Our target was a bacterial GRAM domain-containing protein. The site lay mostly on its beta strands, where a hydrophobic patch sits beside a few polar side chains and exposed backbone groups.

Here is the target sequence: MKIDLAPNEKLLREGAANLQRGLETVGGRLVLTDSRLVFSSHAFNVRTGTTDIPLSAVQSVRPCWTRFLGLFPLMPNSLAVATESGDHRFVLSGRSAWADAIGSAVSRLRA

We started from this four-helix minibinder of 74 residues: SKEEAEAARSLTKDSIAAIRRAAAVAAEEKEKGPVTEETLYRILEEASKENGGAKISPFTFRKFVDIQMTIFGN

The two are predicted to dock like this:
């Protein structure tokens, strides 16, 4: 795992994902903790940032179709994580489990 | 990216059909067992032939393979 966790931060789920950024789809790993959802690119040999979404910033999580090159729907395997700055769309394996995990973590944070 | 925008502009009705067909075939192949990147590449190449010989750039091939591998959990 390439994400540095805070001392009391607990890892809840991790797995392979592609992040859609505009027309670009970037492969990497998605990590859910008790405080944030973090995407780390595996573009090795390139200085790529992580995408760090505090769970407090998550407005909704909804299923959506994976769009190929940002254009046409290909498969129903993505989640859209809505924040004030826009949607972060992730292509996933096990979309329902991810949605449940994220929703539960957001609920616990706000409880 | 500029490459993704250029690839998107090069898509045709036939190439979109080929990509959709390839995704369906890849799902069928996954039911038989693990699917390699080489197999995904071949699947899209064959789908192109089935769809009027649709030209699919190397960049588009790579993107298709990467997305399918992620969906399959590889």
């Amino acid at each position: 795992m390439k994400i540095d966790l805070a001392p009391n931060e607990k890892l809840l789920r991790e797995g392979a994902a592609n992040l859609q950024r505009g027309l670009e789809t970037v492969g990497g790993r998605l990590v859910l903790t008790d405080s944030r959802l973090v995407f780390s690119s595996h573009a090795f040999n390139v200085r790529t940032g992580t995408t760090d979404i505090p769970l407090s910033a998550v407005q909704s999580v909804r299923p959506c179709w994976t769009r190929f090159l940002g254009l046409f729907p290909l498969m129903p395997n993505s989640l859209a994580v809505a924040t004030e700055s826009g949607d972060h769309r992730f292509v996933l394996s096990g979309r329902s489990a991810w949605a449940d995990a994220i929703g539960s973590a957001v609920s616990r944070l706000r409880a | 990216s500029k490459e993704e925008a250029e690839a998107a502009r090069s898509l045709t009705k036939d190439s979109i059909a080929a990509i959709r067909r390839a995704a369906a075939v890849a799902a069928e192949e996954k039911e038989k067992g693990p699917v390699t990147e080489e197999t995904l590449y071949r699947i899209l190449e064959e789908a192109s032939k089935e769809n009027g010989g649709a030209k699919i750039s190397p960049f588009t091939f790579r993107k298709f393979v990467d997305i399918q591998m992620t969906i399959f959990g590889n």

At the outset, the binder's helices 2 and 4 gathered around target F68 and F72. Helix 4 continued toward target N18, V91 and S93, while helix 1 met target E24, T25 and L71.

All the structures and outcomes you will meet were computed, and none was confirmed by experiment. Each design added mutations to the best binder so far, which I will call the template.

## Design 1: K63A

Versus the template, the K63A variant was predicted to be an equally good binder. In helix 4, the lysine had rested on target F68 and hydrogen-bonded to the backbone of target T25. Alanine kept only the F68 contact, and binder L11 let go of target L69. Apparently that hydrogen bond was dispensable here. The template stayed as it was.

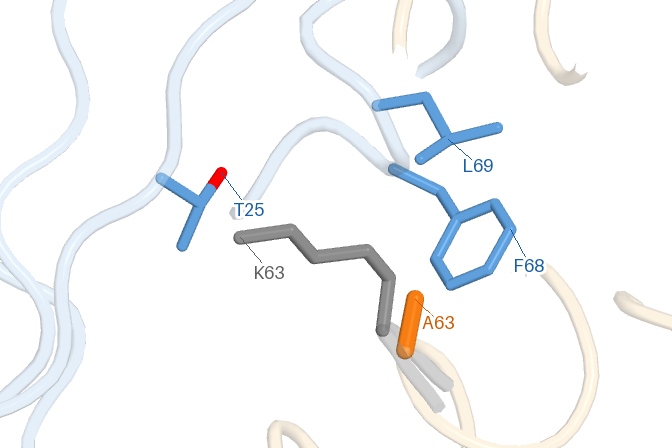
K63A near target T25, F68 and L69, with the old side chain in gray, the new one in orange and target residues in blue. Only one of the repeated predictions is pictured each time, with dashes for its possible hydrogen bonds; the text goes by what most predictions agree on, which may be fewer bonds.

## Design 2: A27K

Against the target, the A27K variant performed better than the template in the prediction. This position in helix 2 made no steady target contact as either alanine or lysine, so the contacts left the gain unexplained. A27K joined the template.

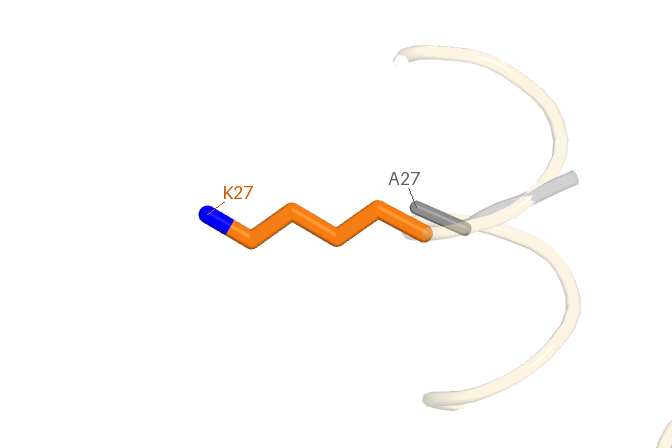
A27K, with no target residue close enough to be drawn.

## Design 3: L11Y + R20W

All told, the L11Y + R20W variant was predicted to bind much more weakly. In the loop after helix 1, L11 had touched target L69 and F72; tyrosine lay against target F68, L69 and L71 instead. In helix 2, tryptophan kept the arginine's contact with target F72 and its hydrogen bond to the target's P73 backbone. Two bulky rings may have fitted the patch awkwardly, but I could not blame either alone. Both were dropped.

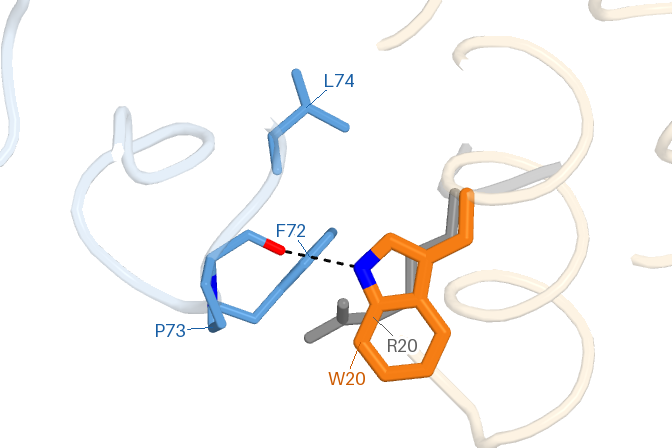
R20W beside target F72, P73 and L74.

## Design 4: K30Y

The computed affinity with K30Y roughly equaled that of the template. Neither side chain engaged the target from this spot in helix 2. Binder I19 picked up a contact with target L74, to no evident benefit, and K30 stayed.

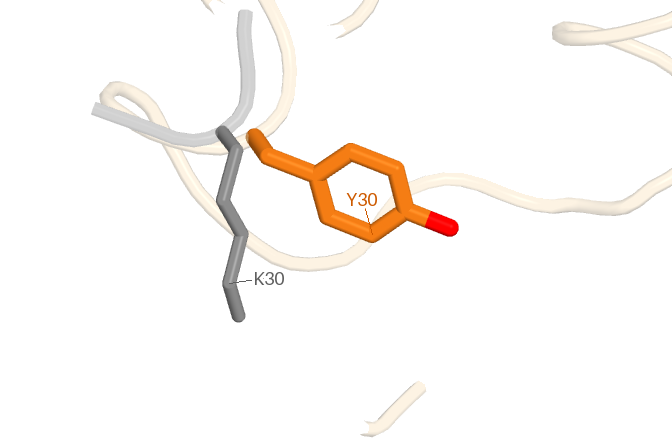
K30Y, with no target residue within drawing range.

## Design 5: A8I + G73T

Consider A8I + G73T. Relative to the template, predicted affinity was lowered. In helix 1, alanine had touched only target L71, and isoleucine reached target L23 and L69 too. Near the binder's end, G73 had grazed target S93, whereas threonine held no steady contact.

Meanwhile, binder E4 lost its hydrogen bond to the target's T25 backbone, and binder L11 left target L69. The larger isoleucine may have nudged its neighbors aside, though G73T could also have been responsible. Neither was kept.

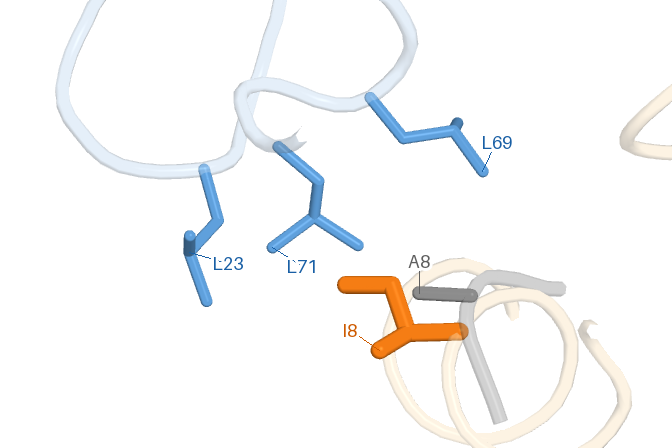
A8I among target L23, L69 and L71.

## Design 6: I16V + T60I

What I16V + T60I did to predicted binding was leave it about as it was. Valine in helix 2 still met target F72, and isoleucine in helix 4 sat on target F68 as threonine had. Those rings seemed content with either pair of branched side chains. The template did not change.

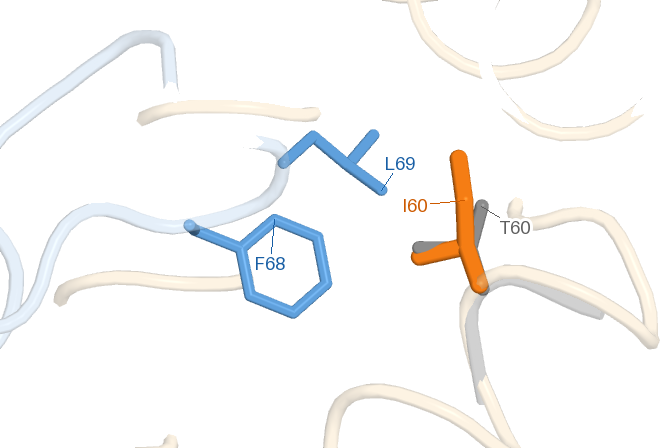
T60I next to target F68 and L69.

## Design 7: E4A + I19A

Versus the template, the E4A + I19A variant was expected to be the weaker binder. In helix 1, E4 had lain along target L23 and E24 and hydrogen-bonded to the backbone of target E24 and T25. Alanine removed a like charge near E24, but lost those bonds and only brushed the surface. In helix 2, A19 still touched target F68 and F72, with less hydrophobic bulk than isoleucine. Either truncation could have been costly, and both were discarded.

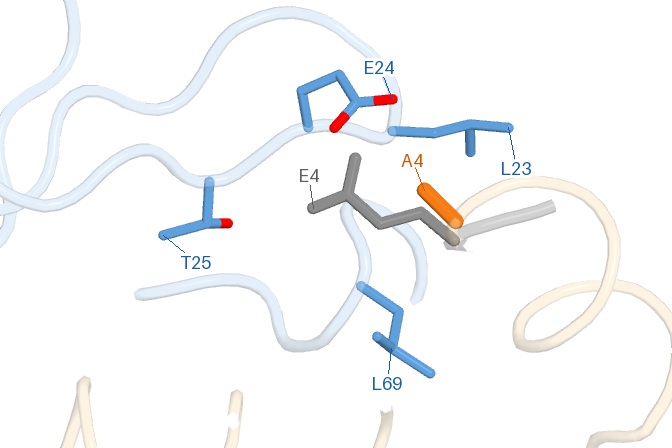
E4A facing target L23, E24, T25 and L69.

## Design 8: S48T + Q68M

Against the target, the S48T + Q68M variant was predicted to outperform the template. Position 48 in helix 3 had no steady target contact before or after. In helix 4, glutamine had only skimmed target L74 and M75, while methionine settled onto M75, which binder I71 released. A flexible, nonpolar side chain plausibly suited that greasy neighbor, but neither mutation was tested alone. Both entered the template.

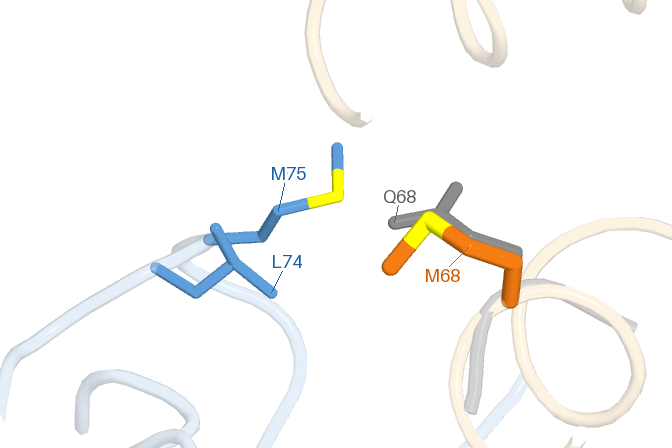
Q68M alongside target L74 and M75.

## Design 9: F64M

All told, the F64M variant bound more weakly in the prediction. In helix 4, the phenylalanine had leaned on target F68. Methionine kept that contact and added target L74, while binder I67 lost target T25. I would infer that a rigid aromatic ring supported this region better than a flexible chain. F64 remained.

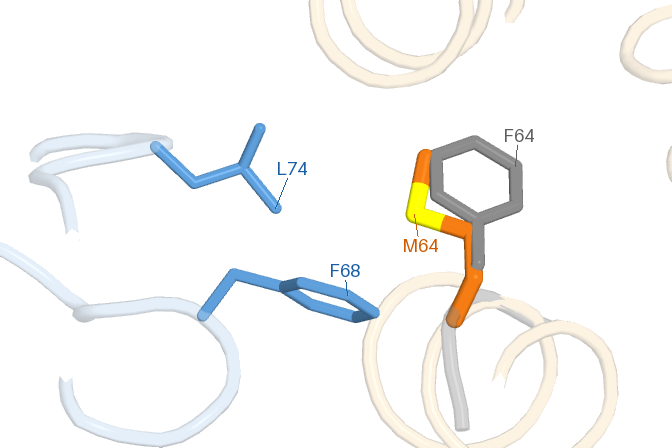
F64M with target F68 and L74.

## Design 10: S15A + L40A

The predicted affinity conferred by S15A + L40A exceeded that of the template. Neither position, in helices 2 and 3 respectively, held a steady target contact before or after. Binder I67 even lost target T25, and binder M68 lost target M75, so contacts did not explain the gain. Alanine favors helices, which might have helped the binder's own fold. Both mutations were carried forward.

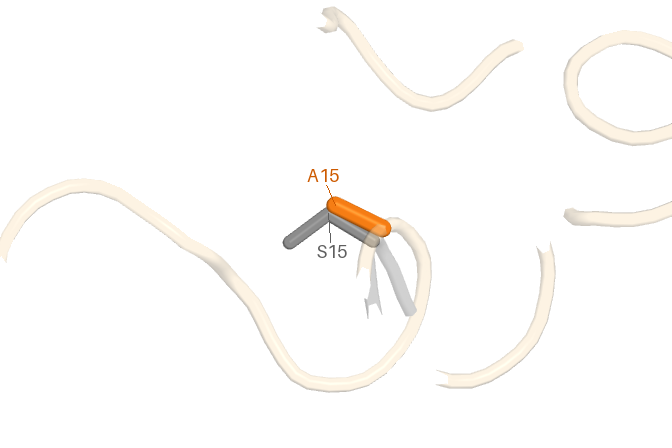
S15A, with no target residue near enough to show.

## Design 11: R42K

Consider R42K. Its predicted affinity was neither appreciably raised nor lowered. The swap preserved a positive charge in helix 3, where neither residue engaged the target. The template kept its arginine.

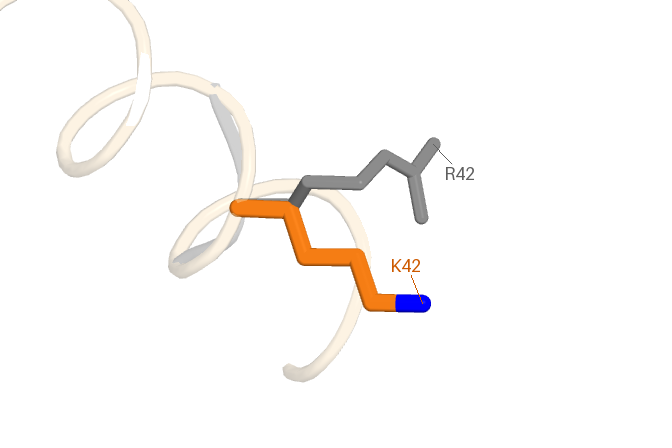
R42K, with no target residue close enough to appear.

## Design 12: K2E + R42K

What K2E + R42K did to computed binding was leave it essentially unchanged. The helix 3 swap now came with a charge reversal in helix 1. Neither position touched the target steadily in either form, which probably explained the indifference. Neither mutation was adopted.

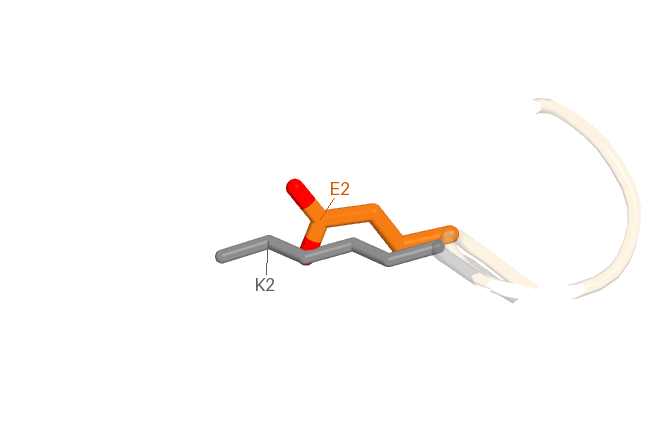
K2E, with no target residue in drawing range.

## Design 13: A24S

Versus the template, the A24S variant was predicted to bind about equally well. This helix 2 position stayed clear of the target as alanine and as serine. Elsewhere, binder E4 and K63 gained hydrogen bonds to target T25, and E4's charge moved away from target E24. Those seemingly favorable shifts brought no clear gain, so A24 stayed.

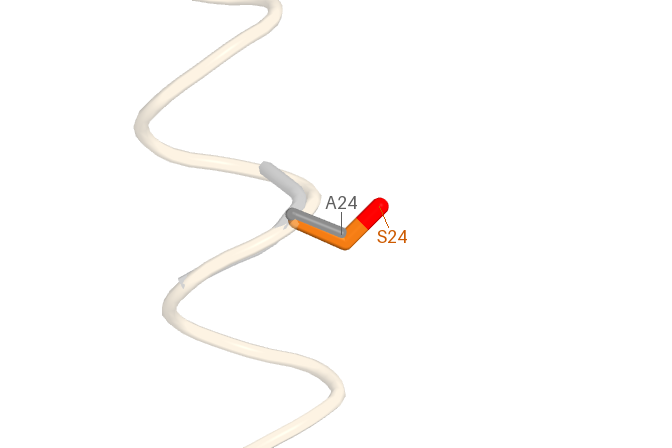
A24S, with no target residue near enough to be drawn.

## Design 14: E4M + I67V

Against the target, the E4M + I67V variant performed worse than the template in the model. Methionine still covered target L23 and E24, but gave up the glutamate's contact with target L69 and both hydrogen bonds to the target backbone. In helix 4, the shorter valine lost target F68 and merely grazed target N18, T66 and V91. Binder K63 also lost its bond to the target's T25 backbone. Lost polar anchoring, looser packing or both could have mattered. The pair was set aside.

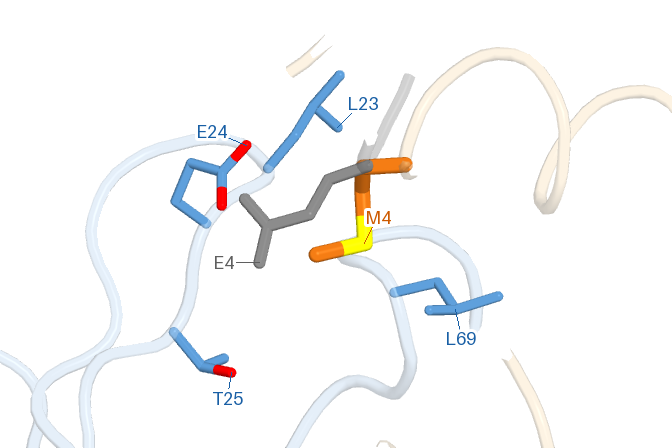
E4M near target L23, E24, T25 and L69.

## Design 15: E4P + I71Y

All told, the E4P + I71Y variant was expected to bind far more weakly. Proline touched only target E24 and made neither of the glutamate's hydrogen bonds. In helix 4, I71 had sat against target N77 and V91, with its backbone hydrogen-bonded to target S93. Tyrosine spread over target M75, N77, L92 and S93, but lost V91 and that bond. Both ends of the interface were thus disturbed together, which may explain the size of the drop. Neither mutation was retained.

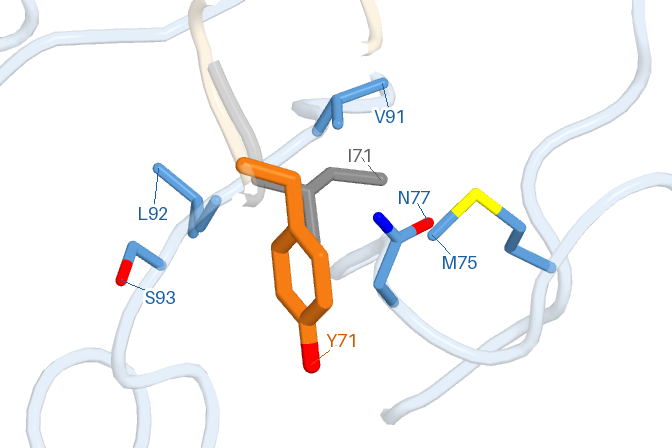
I71Y among target M75, N77, V91, L92 and S93.

## Design 16: F64A + F72R

The modelled affinity with F64A + F72R trailed the template's by a wide margin. Both mutations removed aromatic rings from helix 4. Alanine still touched target F68, but offered it little surface. Binder F72 had rested on target M75, whereas arginine only brushed target S93 and G94. Binder R20 also lost its hydrogen bond to the target's P73 backbone. Reduced hydrophobic cover was a likely cause, though I could not divide it between the mutations. Both were dropped.

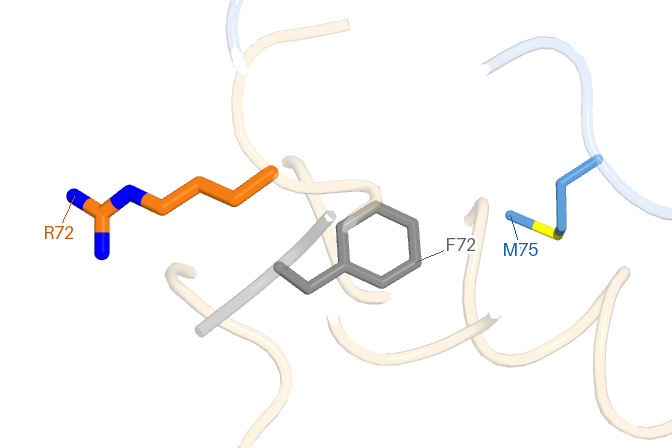
F72R near target M75.

## Design 17: F64P

Consider F64P. Relative to the template, predicted affinity fell sharply. The phenylalanine had sat on target F68, but with proline the binder could not be placed reliably, so there were no new contacts to interpret. Proline removed the aromatic ring and probably disrupted helix 4 as well. The template stood.

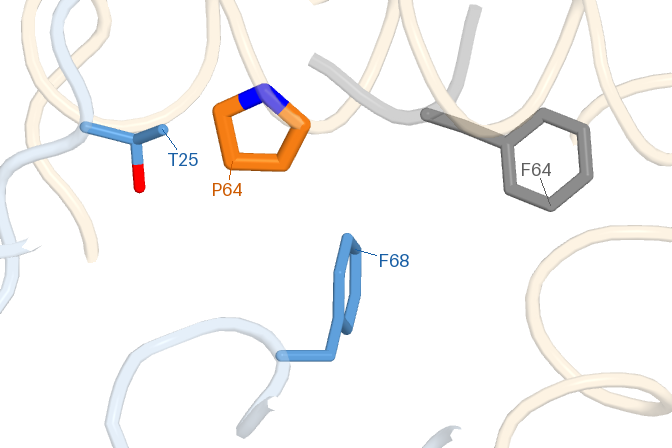
F64P with target T25 and F68.

## What this target wanted

The best binder overall was design 10, which had accumulated S15A + A27K + L40A + S48T + Q68M. It was predicted to bind far better than the starting binder, with a confidently modelled interface.

Here is its sequence: SKEEAEAARSLTKDAIAAIRRAAAVAKEEKEKGPVTEETAYRILEEATKENGGAKISPFTFRKFVDIMMTIFGN

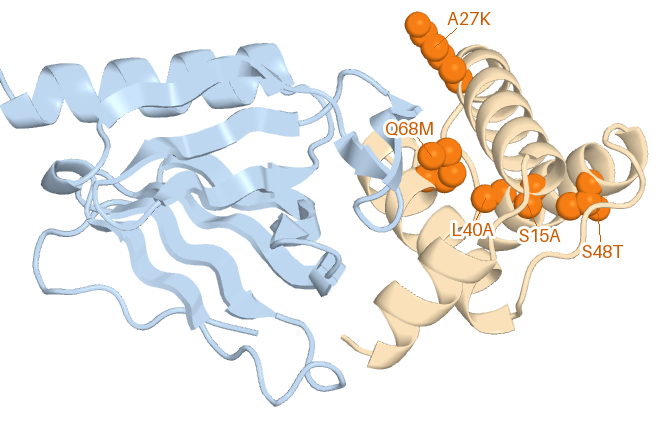
The final complex, with the target in pale blue, the binder in pale orange and side chains that differ from the start as orange spheres.

So what did the predictions favor? At the center, they favored largely nonpolar cover for the target's two exposed rings. Binder I19, T60, K63, F64 and I67 surrounded target F68, while binder I16, I19 and R20 met target F72. The clearest preference was phenylalanine at binder position 64, where both single replacements lost ground. Alanine at 63 was tolerated, as was valine at 16 together with isoleucine at 60.

Around that center, the favored binder used E4 to hydrogen-bond to the target's E24 and T25 backbone, despite the like charge nearby. Binder R20 bonded to the target's P73 backbone, binder T70 to target N18, and the backbone of binder I71 to target S93. Binder A23, F72 and, in the final model, K27 covered target M75. Every design that replaced E4, I71 or F72 fared worse, although each carried a second mutation.

The predictions argued against proline at binder position 64 and, less certainly, against extra bulk at 8, 11, 20 and 71 or trimming at 19 and 67. More contacts did not reliably mean better predicted binding, and two of the three gains came from positions that had no steady target contact when they were mutated.